A tryptophan on one of the target's strands was the landmark of this site, with a short helix, a second tryptophan and several loops gathered around it. The target was the pyridoxamine 5'-phosphate oxidase putative domain-containing protein, possibly just one domain of it, and the binder was a helical miniprotein of 63 residues.

The target sequence: MDERQGSGPEHRAGPTERAHRTRPAEQDHRTRLTEQECREVLARTPAARLAVTRRGLPRIELVGLVHFDGEPVALLPEDSPVARALSEVISPRRLVALQTDDLTDSRREVHSVTAVARPRWIVGFDDVRECRRIAEARGLDVRSDTWFLAMTHPVLAGRRVSLRSVGQVPQDHARR

The starting binder: DDDDDRYMIAEMIFILLFEARRKGSDYKEVYEEALKIIEKNPGNSRKILRDLRNIKRRIARRR

In silico complex, binder last:
Amino acid sequence: MDERQGSGPEHRAGPTERAHRTRPAEQDHRTRLTEQECREVLARTPAARLAVTRRGLPRIELVGLVHFDGEPVALLPEDSPVARALSEVISPRRLVALQTDDLTDSRREVHSVTAVARPRWIVGFDDVRECRRIAEARGLDVRSDTWFLAMTHPVLAGRRVSLRSVGQVPQDHARR
Amino acid sequence: DDDDDRYMIAEMIFILLFEARRKGSDYKEVYEEALKIIEKNPGNSRKILRDLRNIKRRIARRR
């Protein structure tokens, strides 16, 4: 018993005995956001990327993001490629994905959240008017022909992404 | 079920409004026509969706 494993860290990051089974899961767990943390990221980020697939072709669009009636809501322009793709066929079980990122105050981490949901168009005039009010209060540009797409009962997943990884370059790098 | 039916009706209304804008039809008139169909047929999602599809077909034929 001459090794004091415990700290033989130079190679692997794990303690000696726990590596047998769950080490990758433990690492993923420490980088995973809780559901509450995911909701907080979604609530404070004003923009996201919305992804859909139609006939095997993925489409991704940058969209404004608000919350209405407890759900994340994407703002799509009149000529949105995603809105156009979704207008071409009704698909009662279609899912869409939305991802947003938030740089922490320390600027050393990004909190990334993905929401997967059944999309629901907000079409009633009163609901549209309220979504506009909310978006304008956040400083988003809301044209009269904006489409509003709610993420209904989203499945949330989030991760912490470190910016201290090897290769990070400070923004004022040229002055060094 | 009822959630699926509400989803399908909302999606169909969106499709009508999207097509109306593309074809230069009056957005508000199309929306109000859709509301009348819903109001006249409470609980009858199949008839609502059929009538909404007929509106879409009418609008699409304009161009």
């Amino acid at each position: 018993m001459d090794e004091r494993q415990g700290s033989g860290p130079e190679h692997r990051a794990g303690p000696t005995e726990r590596a047998h089974r769950t080490r990758p899961a433990e690492q993923d767990h420490r980088t995973r956001l809780t559901e509450q943390e995911c909701r907080e990221v979604l609530a404070r980020t004003p923009a996201a990327r919305l992804a859909v697939t139609r006939r095997g072709l993925p489409r991704i669009e940058l969209v404004g993001l608000v919350h209405f009636d407890g759900e994340p809501v994407a703002l799509l322009p009149e000529d949105s490629p995603v809105a156009r793709a979704l207008s071409e066929v009704i698909s009662p079980r279609r899912l869409v994905a939305l991802q947003t990122d938030d740089l922490t105050d320390s600027r050393r981490e990004v909190h990334s959240v993905t929401a997967v949901a059944r999309p629901r168009w907000i079409v009633g005039f009163d609901d549209v008017r309220e979504c506009r009010r909310i978006a304008e209060a956040r400083g988003l540009d809301v044209r009269s022909d904006t489409w509003f797409l709610a993420m209904t009962h989203p499945v949330l997943a989030g991760r912490r992404v470190s910016l201290r990884s090897v290769g990070q370059v400070p923004q004022d790098h040229a002055r060094r | 079920d009822d959630d699926d039916d509400r989803y399908m009706i909302a999606e169909m209304i969106f499709i009508l409004l999207f097509e109306a804008r593309r074809k230069g039809s009056d957005y508000k008139e199309v929306y109000e026509e859709a509301l009348k169909i819903i109001e006249k047929n409470p609980g009858n999602s199949r008839k609502i969706l059929r009538d909404l599809r007929n509106i879409k077909r009418r609008i699409a034929r304009r161009r």

Every structure and binding effect here came from computation, and none was measured.

That landmark was the target's W147. At the start, the binder's first helix laid F14, L17, F18 and R21 against it, while the far end of the same helix reached the target's P92 and R118. The second helix lay over the target's loop at V123 and G124 and the adjoining F125. Each variant was made from the running best and compared with it.

Swapped into the starting design, F18L was predicted to impair binding. The binder's F18, in the first helix, had rested against the target's A83, R84, S87 and W147. With leucine, the binder could not be placed reliably. Leucine is still hydrophobic, so the size or flat face of the ring may have been what mattered.

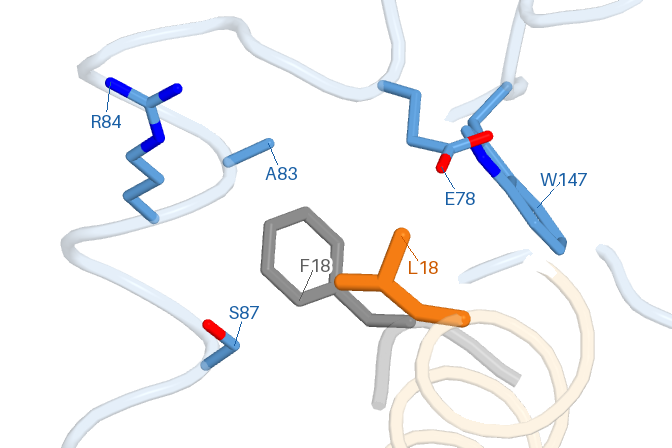
F18L is shown near the target's A83, R84, S87 and W147, with the old side chain gray, the new one orange and target residues blue. In every panel, a dashed line is a polar contact in that particular model; the text follows the consensus of the predictions, so the two can differ.

Under I13A with Y27I, the modelled interaction was strongly disfavoured. The binder's I13 had touched the target's V123, and Y27, on the second helix, had lain against F125 and W147. Both replacements removed nonpolar surface, but no dependable complex emerged to tell their effects apart.

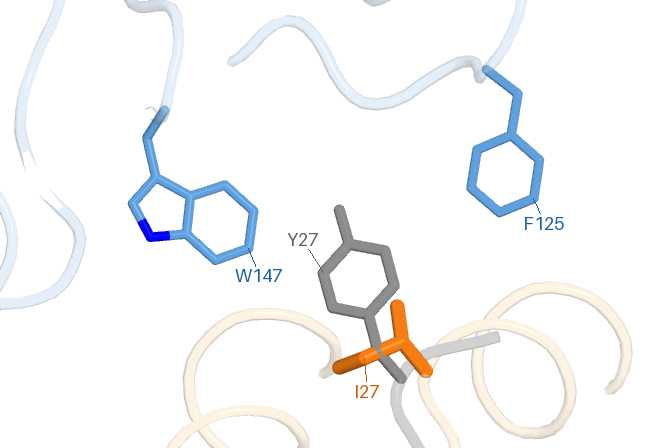
Y27I is shown with the target's F125 and W147.

In terms of predicted binding, F14I made the binder far inferior to the running best. F14 had nestled among the target's A83, S87 and both tryptophans, W121 and W147. Isoleucine left the binding mode unresolved. A shorter, branched side chain probably could not fill the space that suited an aromatic ring.

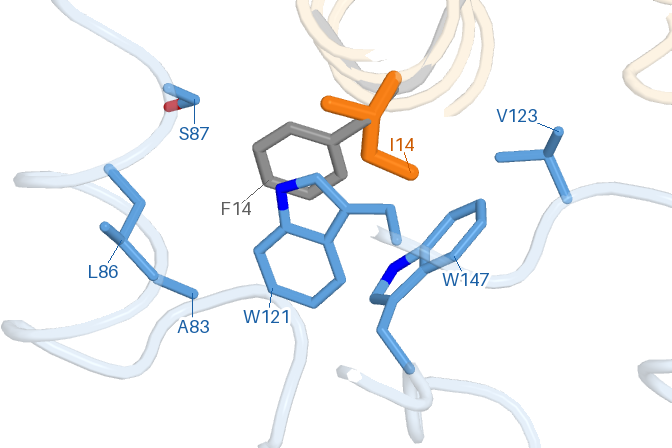
F14I is shown among the target's A83, L86, S87, W121, V123 and W147.

With D3R and L17K on the binder, computed binding went sharply down. D3 had only grazed the target's R118, whereas L17 had covered V123 and W147. One mutation put a positive charge near an arginine and the other put one on a hydrophobic patch. Either could have hurt, and the model offered no trustworthy arrangement to inspect.

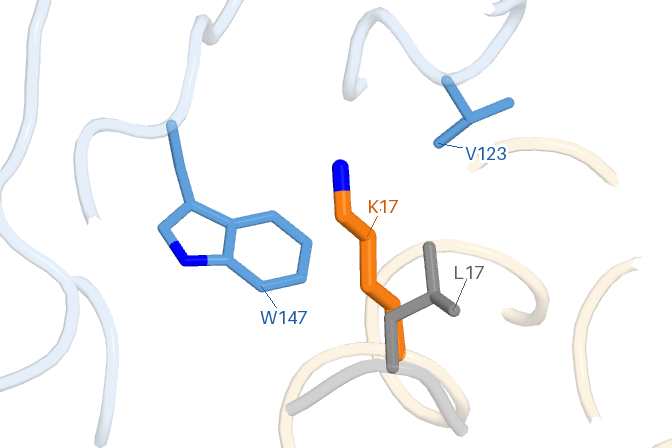
L17K is shown beside the target's V123 and W147.

The expected effect of F14Y with L17P on affinity was severely detrimental. Both original residues had leaned on the target's W147, and the variant found no clear place on the target. Tyrosine added a hydroxyl in largely nonpolar surroundings, while proline, lacking a backbone NH, may have disrupted the first helix.

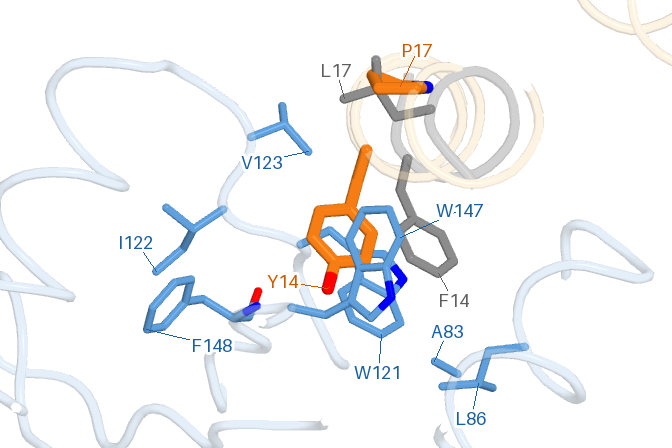
F14Y and L17P, laid onto the earlier design's pose, are shown near the target's W121, V123 and W147.

The variant carrying D3N and R21D behaved in the predictions as a badly compromised binder. D3 had been marginal, but R21 had hydrogen-bonded to the backbone of the target's D145 and stretched along W147. Aspartate lacks that reach and would bring a negative charge toward D145. That was a plausible explanation, though the mutations came together and the complex was uncertain.

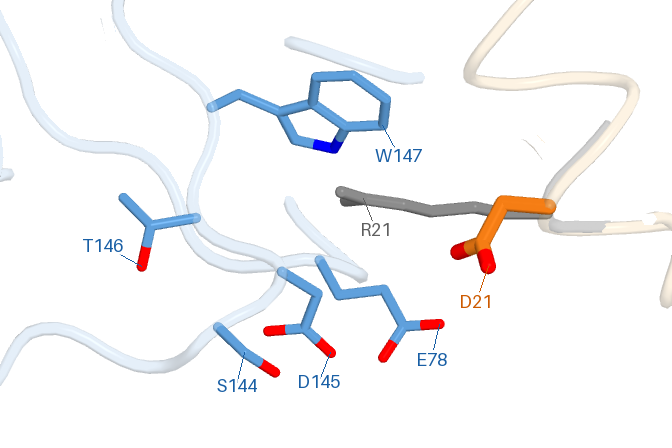
R21D, laid onto the earlier design's pose, is shown near the target's E78, D145 and W147.

Introduced into the running best, Y7I greatly boosted predicted binding. Early in the first helix, the tyrosine had sat against the target's P92 and R118, and isoleucine lay against R120 instead. Elsewhere, the binder's E11 reached W121, L17 left V123, and R6 came near the like-charged R120. The smaller side chain may have let the helix settle differently. Y7I was carried forward.

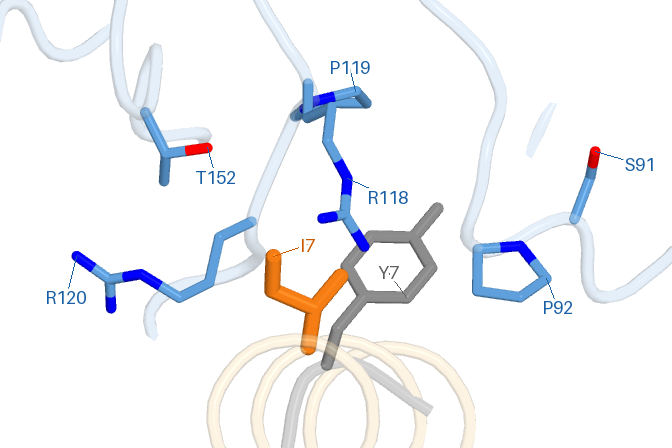
Y7I is shown with the target's P92, R118 and R120.

With A10M, F14D, I15M and Y31E together, the computed interaction was heavily disfavoured. A10 had skimmed the target's R120, W121 and V123, F14 had sat by the tryptophans, I15 had met S87 and I90, and Y31 had met F125. No credible complex remained. Trading aromatic rings for acids looked costly, but the methionines could not be judged separately.

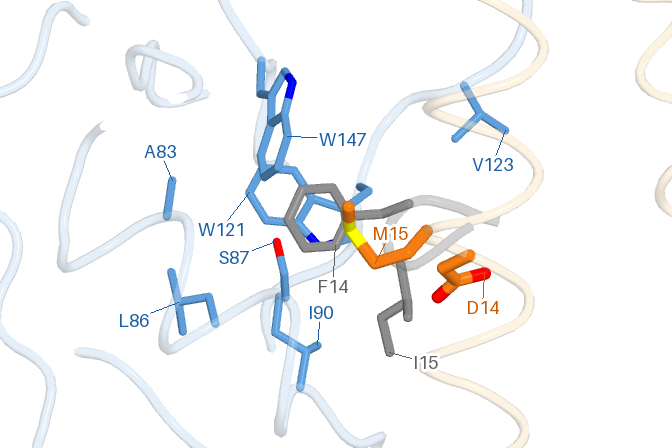
F14D and I15M are shown near the target's S87, I90, W121 and W147.

For binding the target, M8L, M12L, I15V and E32R presumably made the binder superior to the running best. L8 kept the target's P92 and V15 kept S87, but both let go of I90, which L12 now only brushed. Position 32, on the second helix, made no lasting contact before or after. Meanwhile the binder's I7 gained P92 and R21 gained E78. The contacts did not clearly explain the improvement, and all four mutations were kept as a set.

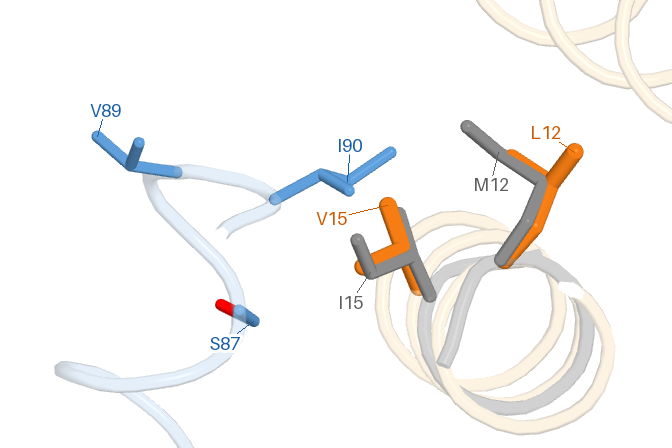
I15V and M12L are shown with the target's S87, V89 and I90.

With A10G on the binder, predicted binding fell far below the running best. The alanine's methyl group had pressed on the target's W121, whereas glycine hardly reached W121 or V123. Glycine also makes a helix more flexible, so the loss may have reflected both poorer packing and a less stable helix.

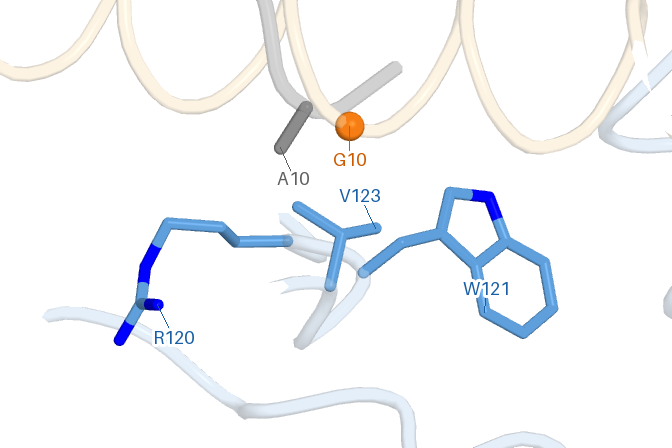
A10G is shown beside the target's R120, W121 and V123.

The modelled effect of L17N with R21T on affinity was strongly detrimental. L17 had lain on the target's W147, and R21 had spanned E78, D145 and W147 while bonding to the D145 backbone. The variant could not be positioned with confidence. Two short polar residues probably covered the tryptophan poorly.

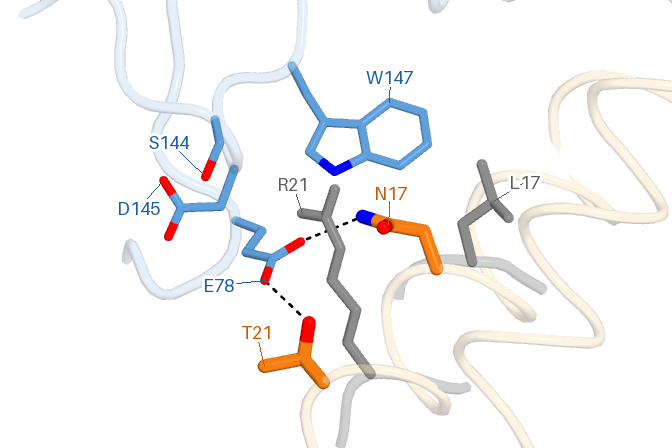
R21T and L17N are shown near the target's E78, D145 and W147.

The variant with I13V and L35N behaved as an improved binder in the calculations. Valine preserved the contact with the target's V123. On the second helix, L35 had only skirted V123, G124 and F125, but asparagine hydrogen-bonded to the backbone of V123 and F125 and rested against F125. The binder's Y31 also settled against F125, and D3 bonded to H153. An amide suits exposed backbone, which made N35 an attractive explanation, though it was never introduced alone. Both mutations were carried forward.

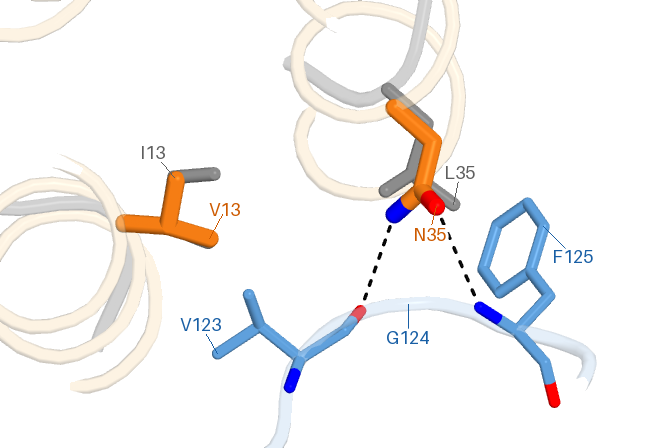
L35N and I13V are shown with the target's V123, G124 and F125.

Swapped into the running best, A60L did not appreciably alter predicted binding. Neither alanine nor leucine at this third-helix position held any contact with the target, so the extra hydrophobic surface apparently had nothing to engage. The mutation was not kept.

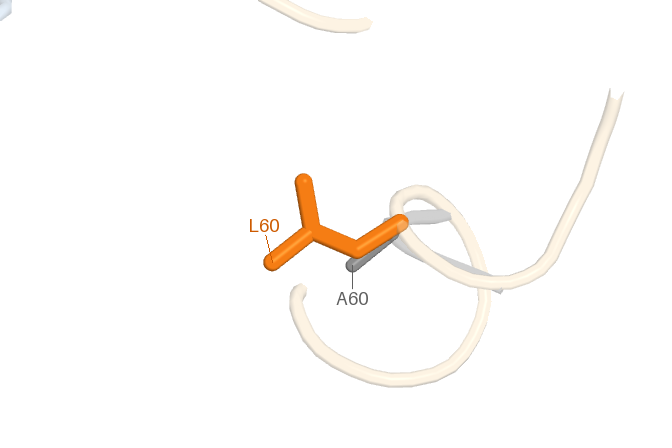
A60L is shown with no target residue close enough to be drawn.

Under Y31I, the interaction was expected to be strongly disfavoured. Y31 had hydrogen-bonded to the backbone of the target's V123 and lain against V123 and F125. Isoleucine held none of this, and the binder's N35 lost its hydrogen bonds and packing too. V15 regained I90, evidently without compensating. The tyrosine seemed to hold the second helix where its neighbour could reach the loop.

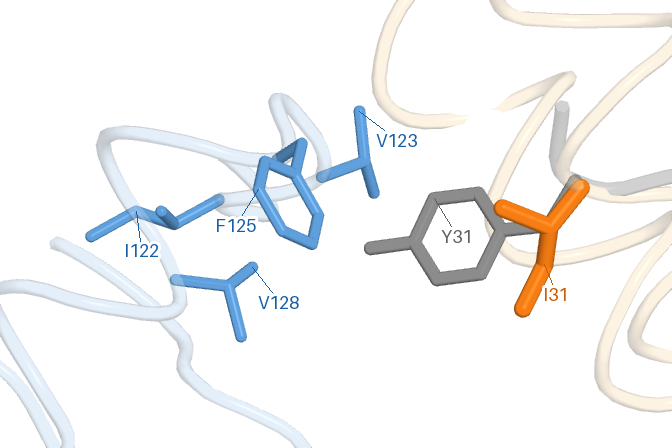
Y31I is shown near the target's I122, V123, F125 and V128.

In terms of computed binding, E11L, F18E, R21M and Y31D left the binder far inferior to the running best. E11 had formed a salt bridge with the target's R94 and a hydrogen bond to the S91 backbone, and a leucine side chain can do neither. The other mutations replaced F18 and R21 at W147, and Y31 at V123 and F125. With so much changed and no reliable complex, no single cause could be assigned.

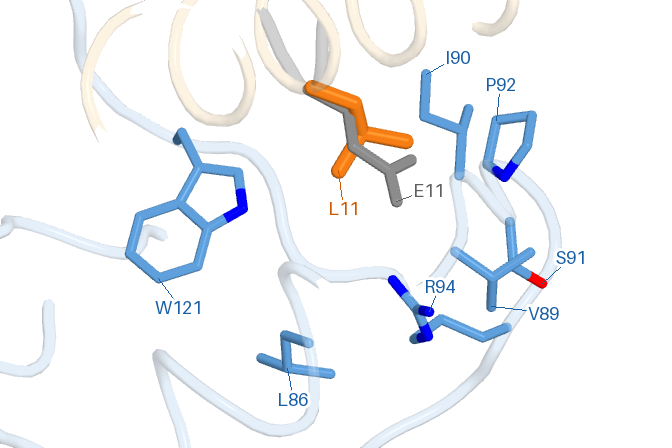
E11L, laid onto the earlier design's pose, is shown near the target's I90, S91, R94 and W121.

With R6H, I7V, A10P and R32T on the binder, modelled binding dropped steeply. H6 left the target's R120, which removed a like-charge pairing but also some packing. V7 kept P92 while losing R118 and R120, P10 scarcely met W121, and T32 lost a faint touch on F125. The binder's D4 and L8 picked up contacts around I90 to P92, but the D3 bond to H153 and the D4 salt bridge to R118 disappeared. Proline may have distorted the helix, although it was not tested alone.

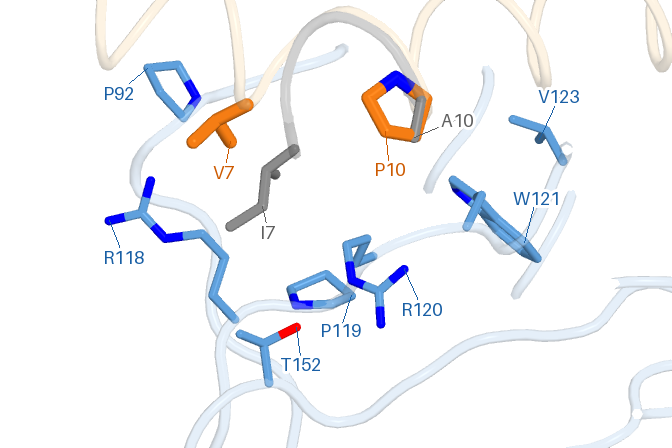
I7V and A10P are shown near the target's P92, R118, R120 and W121.

The predicted effect of D4N, F14M, L17A and N35F on affinity was severely detrimental. D4 had formed salt bridges with the target's R93 and R118, F14 and L17 had covered W147, and N35 had bonded to the backbone of V123 and F125. The mutations removed a charge, a ring, nonpolar bulk and an amide all at once. Any of these could have contributed, and no convincing complex was found.

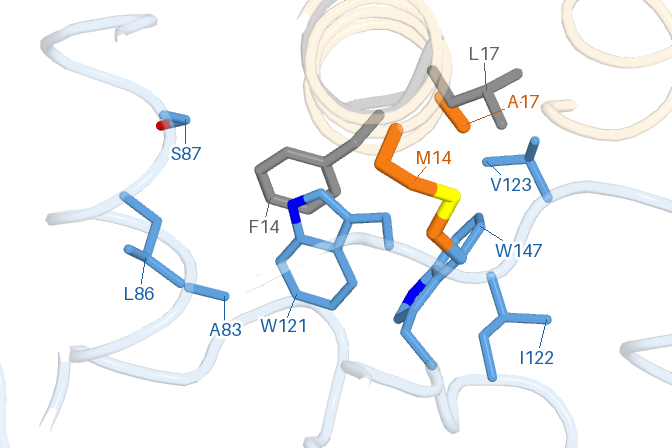
F14M and L17A are shown near the target's W121, V123 and W147.

The best design overall carried Y7I, M8L, M12L, I13V, I15V, E32R and L35N. Its predicted binding was far better than that of the start, and its interface was modelled with confidence.

The final binder: DDDDDRILIAELVFVLLFEARRKGSDYKEVYREANKIIEKNPGNSRKILRDLRNIKRRIARRR

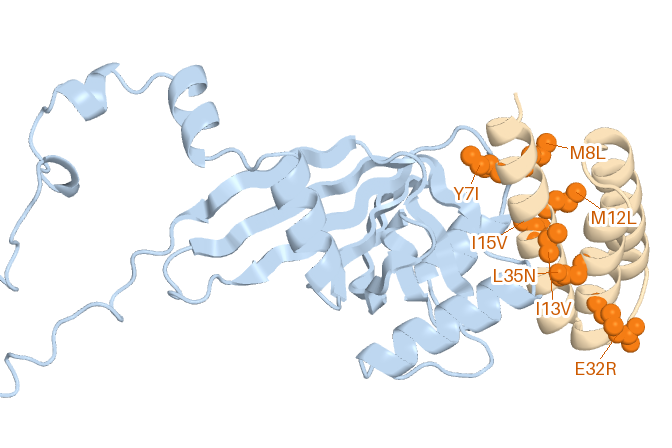
The final complex is shown with the target pale blue, the binder pale orange and the side chains that differ from the start as orange spheres.

So what did this target want? The predictions favoured phenylalanines at binder positions 14 and 18, between the target's W147 and the helix bearing A83 and S87, and aliphatic substitutes fared worse at both. They favoured alanine over glycine at 10, against W121, and isoleucine over tyrosine at 7, by P92, R118 and R120. On the second helix, they favoured tyrosine at 31, apparently working with asparagine at 35 to hydrogen-bond to the backbone around V123 and F125.

Other preferences rested only on grouped mutations and modelled contacts: leucine at 17 and arginine at 21 alongside W147, and acids at 4 and 11 facing the target's R93, R118 and R94. Smaller or more compact aliphatic residues were accepted at 8, 12, 13 and 15. The predictions argued against stripping the aromatic rings at 14, 18 and 31, putting glycine or proline into the first helix, and placing short polar or acidic side chains against the tryptophans.